# A nanobody against a VapC45 PIN-like domain

How does a small binder grip a surface where greasy side chains lie beside charged ones? Covering hydrocarbon is generally favorable, but polar groups stripped of water need new partners. That is the problem posed by this site on a VapC45 PIN-like domain-containing protein from Acetobacteraceae. All judgments of binding here come from predicted interfaces, so structures and outcomes alike are computed, not measured.

Target: MRFVFDENHPPILARVVAPLGELDGHNVTSVRDLGIAGMKDVELFGVLVDDTVRTVLLTTDKAMSRRQHEVAAIRDTGAIVVVGCKGWNQQGDVIERARHLVWWWPMMVQCAGNADRGSFLELPWSSKVAMLKRWRA

Starting nanobody: QVQLQESGGGLVQPGGSLRLSCAASGTTISNKFLGWYRQAPGKERELVASISSNNFIYYAESVEGRFTISRDNVKNTLYLQMNSLKPEDTAMYYCRDVLGDSWGQGTQVTVSS

Predicted starting complex, target first:
Amino acid sequence: MRFVFDENHPPILARVVAPLGELDGHNVTSVRDLGIAGMKDVELFGVLVDDTVRTVLLTTDKAMSRRQHEVAAIRDTGAIVVVGCKGWNQQGDVIERARHLVWWWPMMVQCAGNADRGSFLELPWSSKVAMLKRWRA
Amino acid sequence: QVQLQESGGGLVQPGGSLRLSCAASGTTISNKFLGWYRQAPGKERELVASISSNNFIYYAESVEGRFTISRDNVKNTLYLQMNSLKPEDTAMYYCRDVLGDSWGQGTQVTVSS
């Protein structure tokens, strides 16, 4: 799979989990490191969707709430979207968020790998790892 | 082993046209996310146009309607047709295998009277 962190996540979060993704043949990067951070989300999802490689975009609830009117268009791209829960960027500092991502990484990869195209999944802020639920969209 | 080589840059008058080429070797381009980036002096490198593995095309707002990206899978070459060129289009232009993180060496485009 290919995982792409959008501008709502610091690029360091992608870089921290990239070596873990590589162990299972996954590519992990960010829109900032790809140099495509200026694209709007519908355009971004359109260029990242690939019929041969499952594409997972990581974003936040705050970002998705600002673009709620675009959810149907984003779904139609066929991307799988993992949405950091409400208040994600305020739950801890970047080190705490990196630790949380490492802790949840195996479950997130499993859920994203089994999700239908156009699925929206919520990544919660919890120490108890469980299957990701559908994001309220 | 992926190698990208740009050509077709040069000096052109405002309103003129250029066609940039990016010849690829060590890989095939048919299923790749490819992009043209540019960097003007003192500025950061910016995405100008891209074509996804599924042929989805993006243009930066500053070039939409004037530039056309395409690829020729037989020649294994990416193109950027640049029409109605303006002085602000002056930059070094680079092709990139965006997800493979491979860059060409760049070709200079200069638009001046």
């Amino acid at each position: 799979m290919r995982f792409v962190f959008d501008e709502n996540h610091p690029p360091i979060l992608a870089r921290v989990v990239a070596p873990l993704g590589e162990l299972d043949g996954h590519n992990v990067t960010s829109v900032r490191d790809l140099g495509i951070a200026g694209m709007k989300d519908v355009e971004l999802f359109g260029v990242l969707v690939d019929d041969t490689v499952r594409t997972v975009l990581l974003t936040t609830d705050k970002a998705m709430s600002r673009r709620q009117h675009e959810v149907a268009a984003i779904r139609d791209t066929g991307a799988i979207v993992v949405v950091g829960c409400k208040g994600w960027n305020q739950q801890g500092d970047v080190i705490e968020r990196a630790r949380h991502l490492v802790w949840w990484w195996p479950m997130m990869v499993q859920c994203a790998g089994n999700a239908d195209r156009g699925s929206f999944l919520e990544l919660p802020w919890s120490s108890k790892v469980a299957m990701l639920k559908r994001w309220r969209a | 082993q992926v190698q990208l080589q740009e050509s077709g840059g040069g000096l052109v008058q405002p309103g003129g046209s250029l066609r940039l080429s990016c010849a690829a070797s060590g890989t095939t381009i048919s299923n790749k996310f490819l992009g043209w980036y540019r960097q003007a002096p003192g500025k950061e490198r910016e995405l100008v146009a891209s074509i996804s593995s599924n042929n989805f095309i993006y243009y930066a707002e500053s070039v939409e309607g004037r530039f056309t990206i395409s690829r020729d899978n037989v020649k294994n070459t990416l193109y950027l047709q640049m029409n109605s060129l303006k002085p602000e289009d002056t930059a070094m232009y680079y092709c990139r295998d965006v997800l493979g993180d491979s860059w060409g060496q760049g070709t200079q485009v200069t638009v001046s009277s």

Numbering runs sequentially along each chain, without an antibody numbering scheme. The site includes the target's helical Leu34, Glu43, Val47 and Leu48, loop residues Ile36 and Met39, and Arg2 on a strand. The nanobody meets it with all three CDR loops and framework residues Tyr37 and Leu47. Each step tests one nanobody mutation against the working design, the best so far.

## Step 1: V98H

V98H, in CDR3, is predicted to impair binding. Val98 rests against the target's Leu34, whereas the histidine variant cannot be placed reliably on the target. A polar ring is probably a poor partner for leucine. Val98 stays.

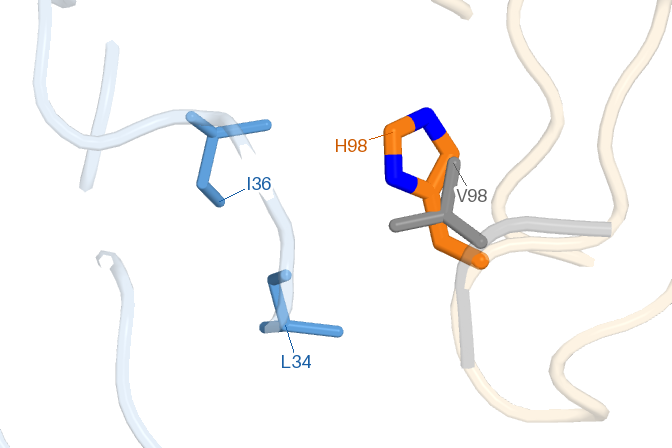
V98H beside target Leu34 and Ile36, with the old side chain gray, the new one orange and target residues blue. In every panel, a dashed line is a polar contact in that particular model; the text counts only contacts that most of the models share.

## Step 2: R96Q

With R96Q, also in CDR3, predicted binding is weaker. Arg96 lies against the target's Leu34 and hydrogen-bonds to its backbone. Glutamine can donate hydrogen bonds too, but may lack the reach, and the modelled complex becomes uncertain. Arg96 stays.

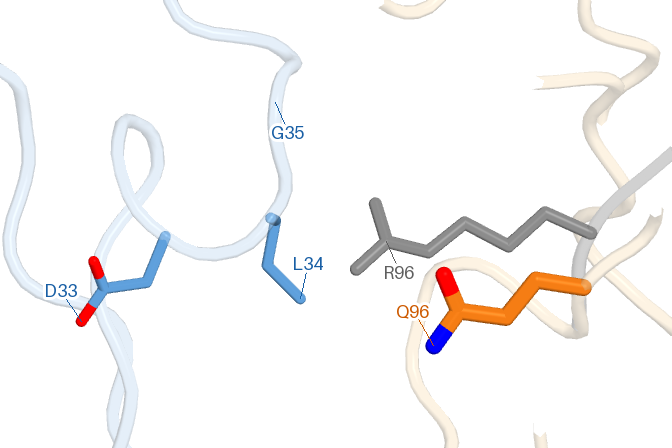
R96Q near target Asp33, Leu34 and Gly35.

## Step 3: F33V

The modelled interface deteriorates with F33V, in CDR1. The Phe33 ring covers the target's Val47 and Leu48; with valine, no dependable binding arrangement emerges. Valine is hydrophobic but presumably too small to span this patch, so Phe33 is kept.

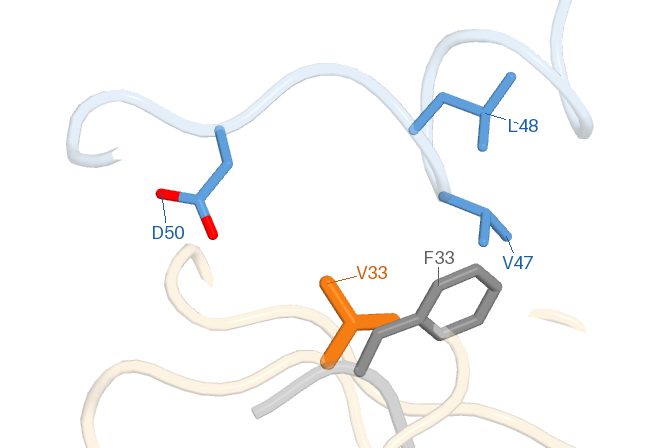
F33V near target Val47, Leu48 and Asp50.

## Step 4: F56I

F56I, in CDR2, is predicted to be neutral. Phe56 touches the target's Glu43 and Val47, while isoleucine keeps only Val47. This suggests that hydrophobic cover of Val47 matters more than the ring itself. With nothing gained, Phe56 stays.

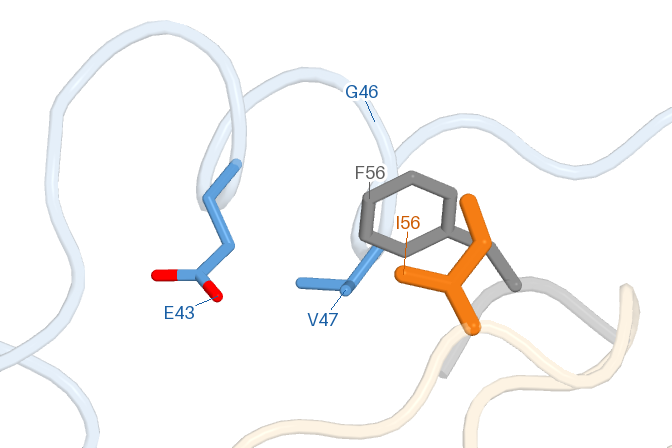
F56I near target Glu43, Gly46 and Val47.

## Step 5: R96I

R96I is predicted to be deleterious. Isoleucine might suit the target's Leu34, but its side chain cannot replace arginine's backbone hydrogen bond, and the nanobody's placement is left in doubt. Together with glutamine, this suggests a need for both length and a hydrogen-bond donor. Arg96 remains.

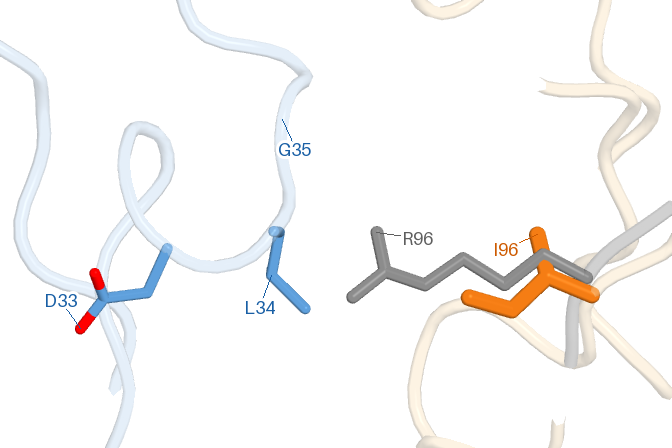
R96I near target Asp33, Leu34 and Gly35.

## Step 6: F33K

Predicted binding weakens with F33K. Lysine offers a flexible, charged chain where a flat ring met the target's Val47 and Leu48, and the variant has no trustworthy docked model. As with valine, the likely loss is broad nonpolar coverage. Phe33 remains.

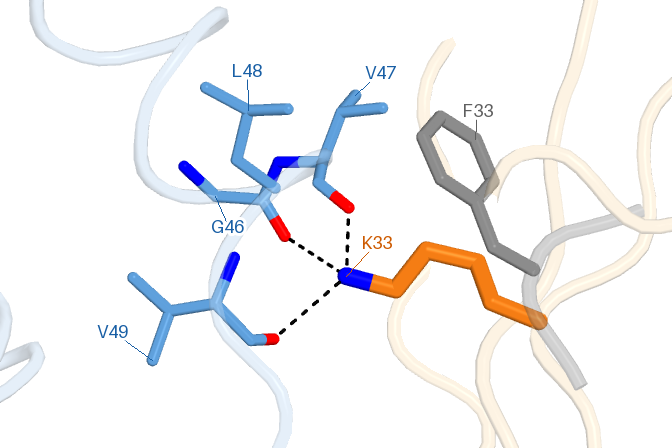
F33K near target Gly46, Val47, Leu48 and Val49.

## Step 7: S52P

S52P, in CDR2, is predicted to impair binding. Ser52 sits against the target's Val47, but the proline variant's contacts cannot be assigned with confidence. Proline restricts the backbone and removes an amide hydrogen, which may distort the loop. Ser52 stays.

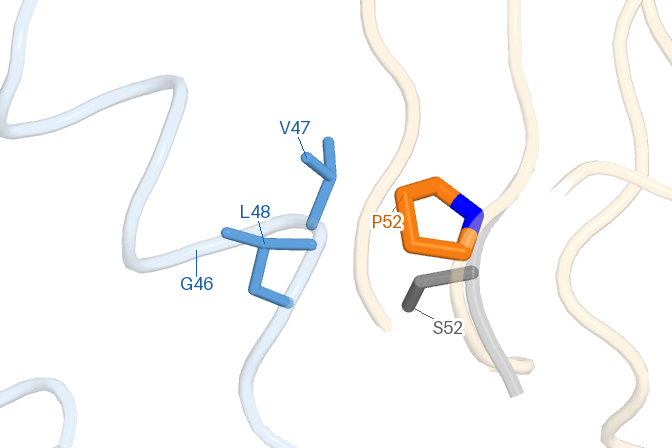
S52P, laid onto the earlier design's pose, near target Gly46, Val47 and Leu48.

## Step 8: S52F

Under S52F, the modelled interface deteriorates. Serine's contact with the target's Val47 gives way to an uncertain complex. Although a ring suits valine chemically, there is probably too little room for one here. Ser52 is retained.

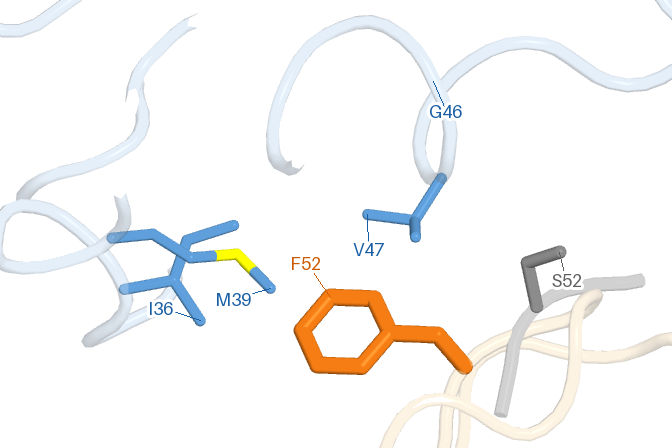
S52F near target Ile36, Met39, Gly46 and Val47.

## Step 9: V98A

V98A leads to weaker predicted binding. Alanine lacks the branches with which valine reaches the target's Leu34, and the nanobody finds no convincing position. Being nonpolar is apparently not enough without some bulk. The starting sequence is still the working design.

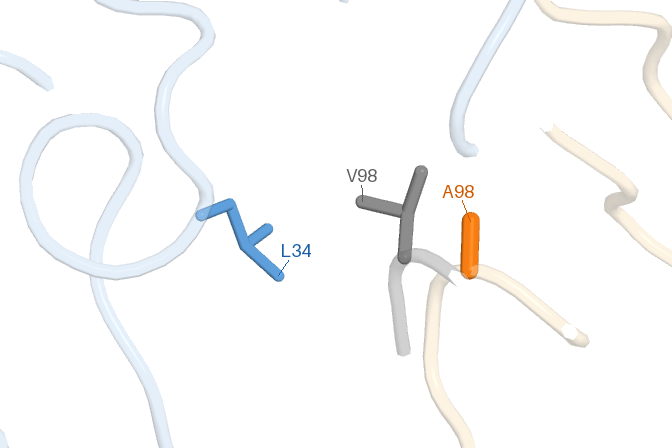
V98A beside target Leu34.

## Step 10: L99W

L99W, in CDR3, is predicted to improve binding. Leu99 touches the target's Arg2 and Leu34. Tryptophan keeps both and extends to Val4 and Asn27 on the strands and to helical Leu48, although the nanobody's Val98 loses contact with Leu34. The broad indole probably helps by covering surface that leucine cannot reach. Trp99 joins the working design.

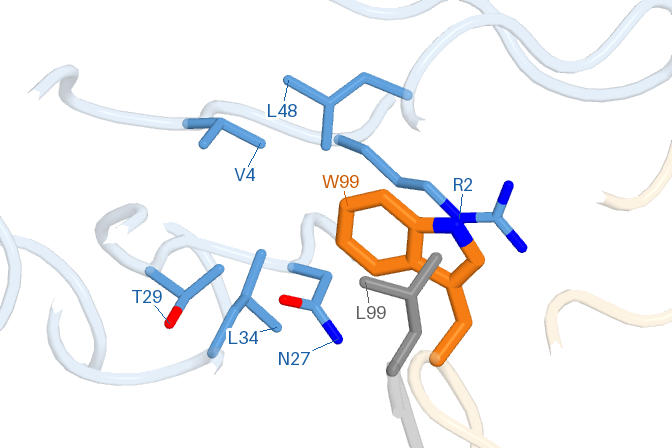
L99W among target Arg2, Val4, Asn27, Thr29, Leu34 and Leu48.

## Step 11: S52G

Predicted binding is essentially unchanged by S52G. Glycine only grazes the target's Val47, which serine contacted directly. Elsewhere, the nanobody's Phe33 reaches Ile36, Tyr37 hydrogen-bonds to the Gly35 backbone, and Val98 regains Leu34. Set beside proline and phenylalanine, this suggests that position 52 needs a small, unconstraining residue more than a hydroxyl. Ser52 stays.

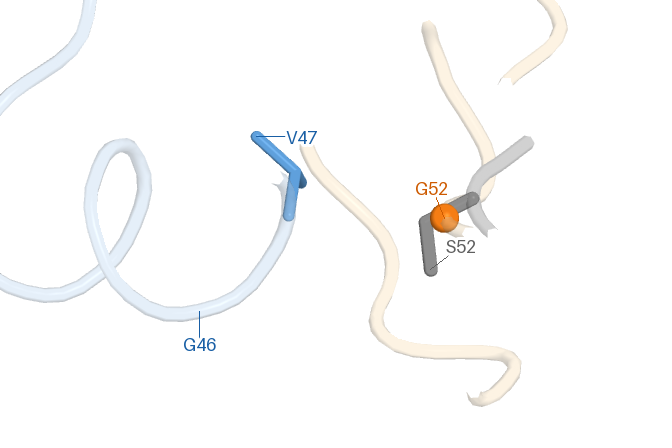
S52G near target Gly46 and Val47.

## Step 12: N54R

N54R, in CDR2, is predicted to be beneficial. In the working design, Asn54 hydrogen-bonds to the backbone of the target's Val49. Arginine instead lies along the loop of Val49, Asp50 and Asp51, forms a salt bridge with Asp51 and hydrogen-bonds to the Thr77 backbone. These gains seem to outweigh the nearby positive charge of the target's Arg117.

The nanobody's Trp99 loses Leu48, while Phe33, Tyr37 and Val98 gain the same contacts as in the previous step. Since those shifts also accompanied a neutral mutation, arginine's own interactions are the likelier explanation. Arg54 is carried forward with Trp99.

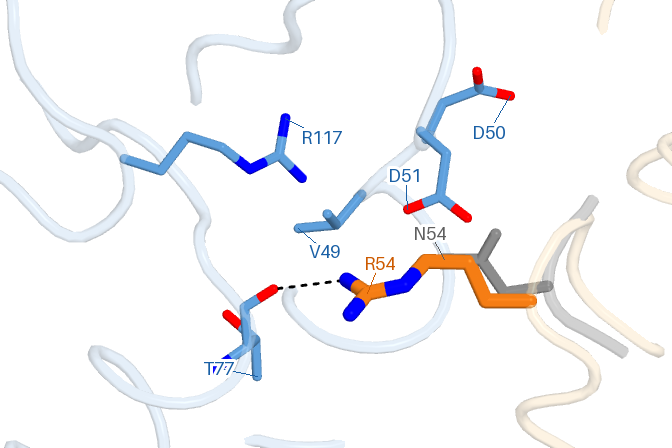
N54R among target Val49, Asp50, Asp51, Thr77 and Arg117.

## Step 13: F56G

F56G is predicted to be deleterious. Phe56 now lies across the target's Glu43, Gly46 and Val47, whereas glycine makes no lasting contact. The nanobody's Trp99 also regains Leu48 and loses Thr29, which it touches in the working design. Since isoleucine was tolerated earlier, the cost probably comes from uncovering Val47. Phe56 is kept.

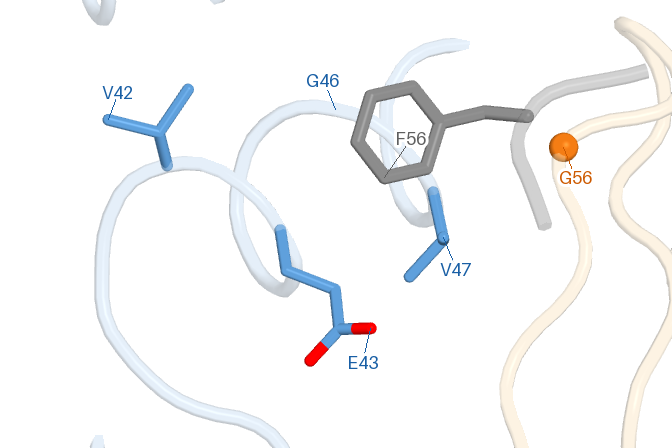
F56G near target Val42, Glu43, Gly46 and Val47.

## Step 14: V98I

With V98I, predicted binding is stronger. Isoleucine preserves valine's contact with the target's Leu34 and also reaches Ile36. Its extra carbon plausibly fills space between these hydrophobic residues, consistent with the cost of shrinking to alanine. Ile98 enters the working design.

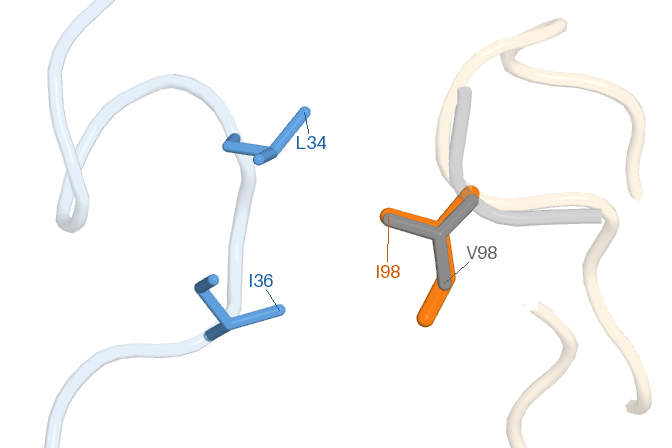
V98I beside target Leu34 and Ile36.

## Step 15: I98E

I98E is predicted to impair binding severely. Ile98 nestles against the target's Leu34 and Ile36, but the glutamate variant yields no reliable complex. A carboxylate there would probably lose water without finding a partner. Ile98 stays.

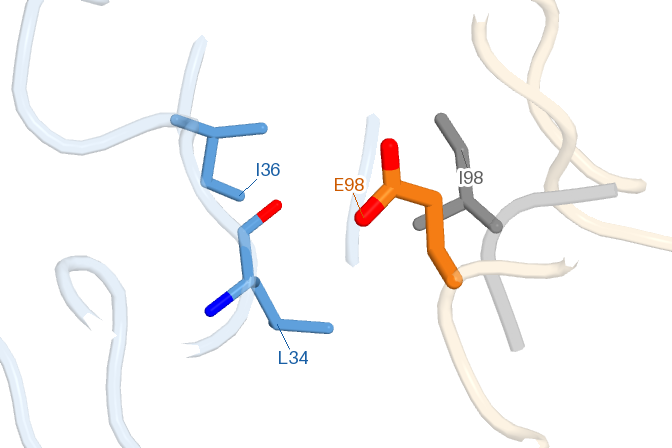
I98E beside target Leu34 and Ile36.

## The final design

The best design is N54R+V98I+L99W. Its predicted binding is much stronger than that of the starting nanobody, and its interface is modelled with confidence.

Final nanobody: QVQLQESGGGLVQPGGSLRLSCAASGTTISNKFLGWYRQAPGKERELVASISSRNFIYYAESVEGRFTISRDNVKNTLYLQMNSLKPEDTAMYYCRDIWGDSWGQGTQVTVSS

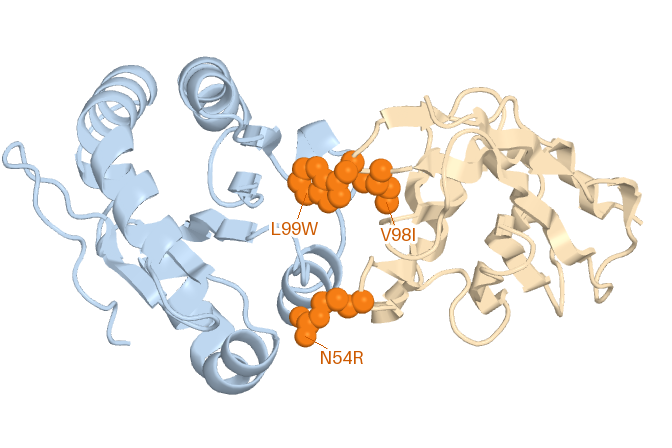
The final complex, with the target pale blue, the nanobody pale orange and side chains that differ from the start as orange spheres.

## What this target wants

The predictions favor substantial hydrophobic side chains over the target's Leu34, Ile36 and Val47. On the nanobody, that means phenylalanine at 33, isoleucine at 98, phenylalanine or isoleucine at 56, and tryptophan at 99 to reach the neighboring strands.

They also favor arginine at 96, bonding to the target's Leu34 backbone, and at 54, pairing with Asp51. The nanobody's Tyr37, Leu47, Ser53 and Tyr58 contact the target's Gly35, Ile36, Asp50 and Met39 respectively, but their preferences are untested.

Position 52 fares best in the predictions as serine or glycine, not proline or a bulky ring. The models also argue against shortening Arg96, cutting back to a small residue at 33, 56 or 98, and placing polar or charged groups at 33 or 98, above all glutamate at 98.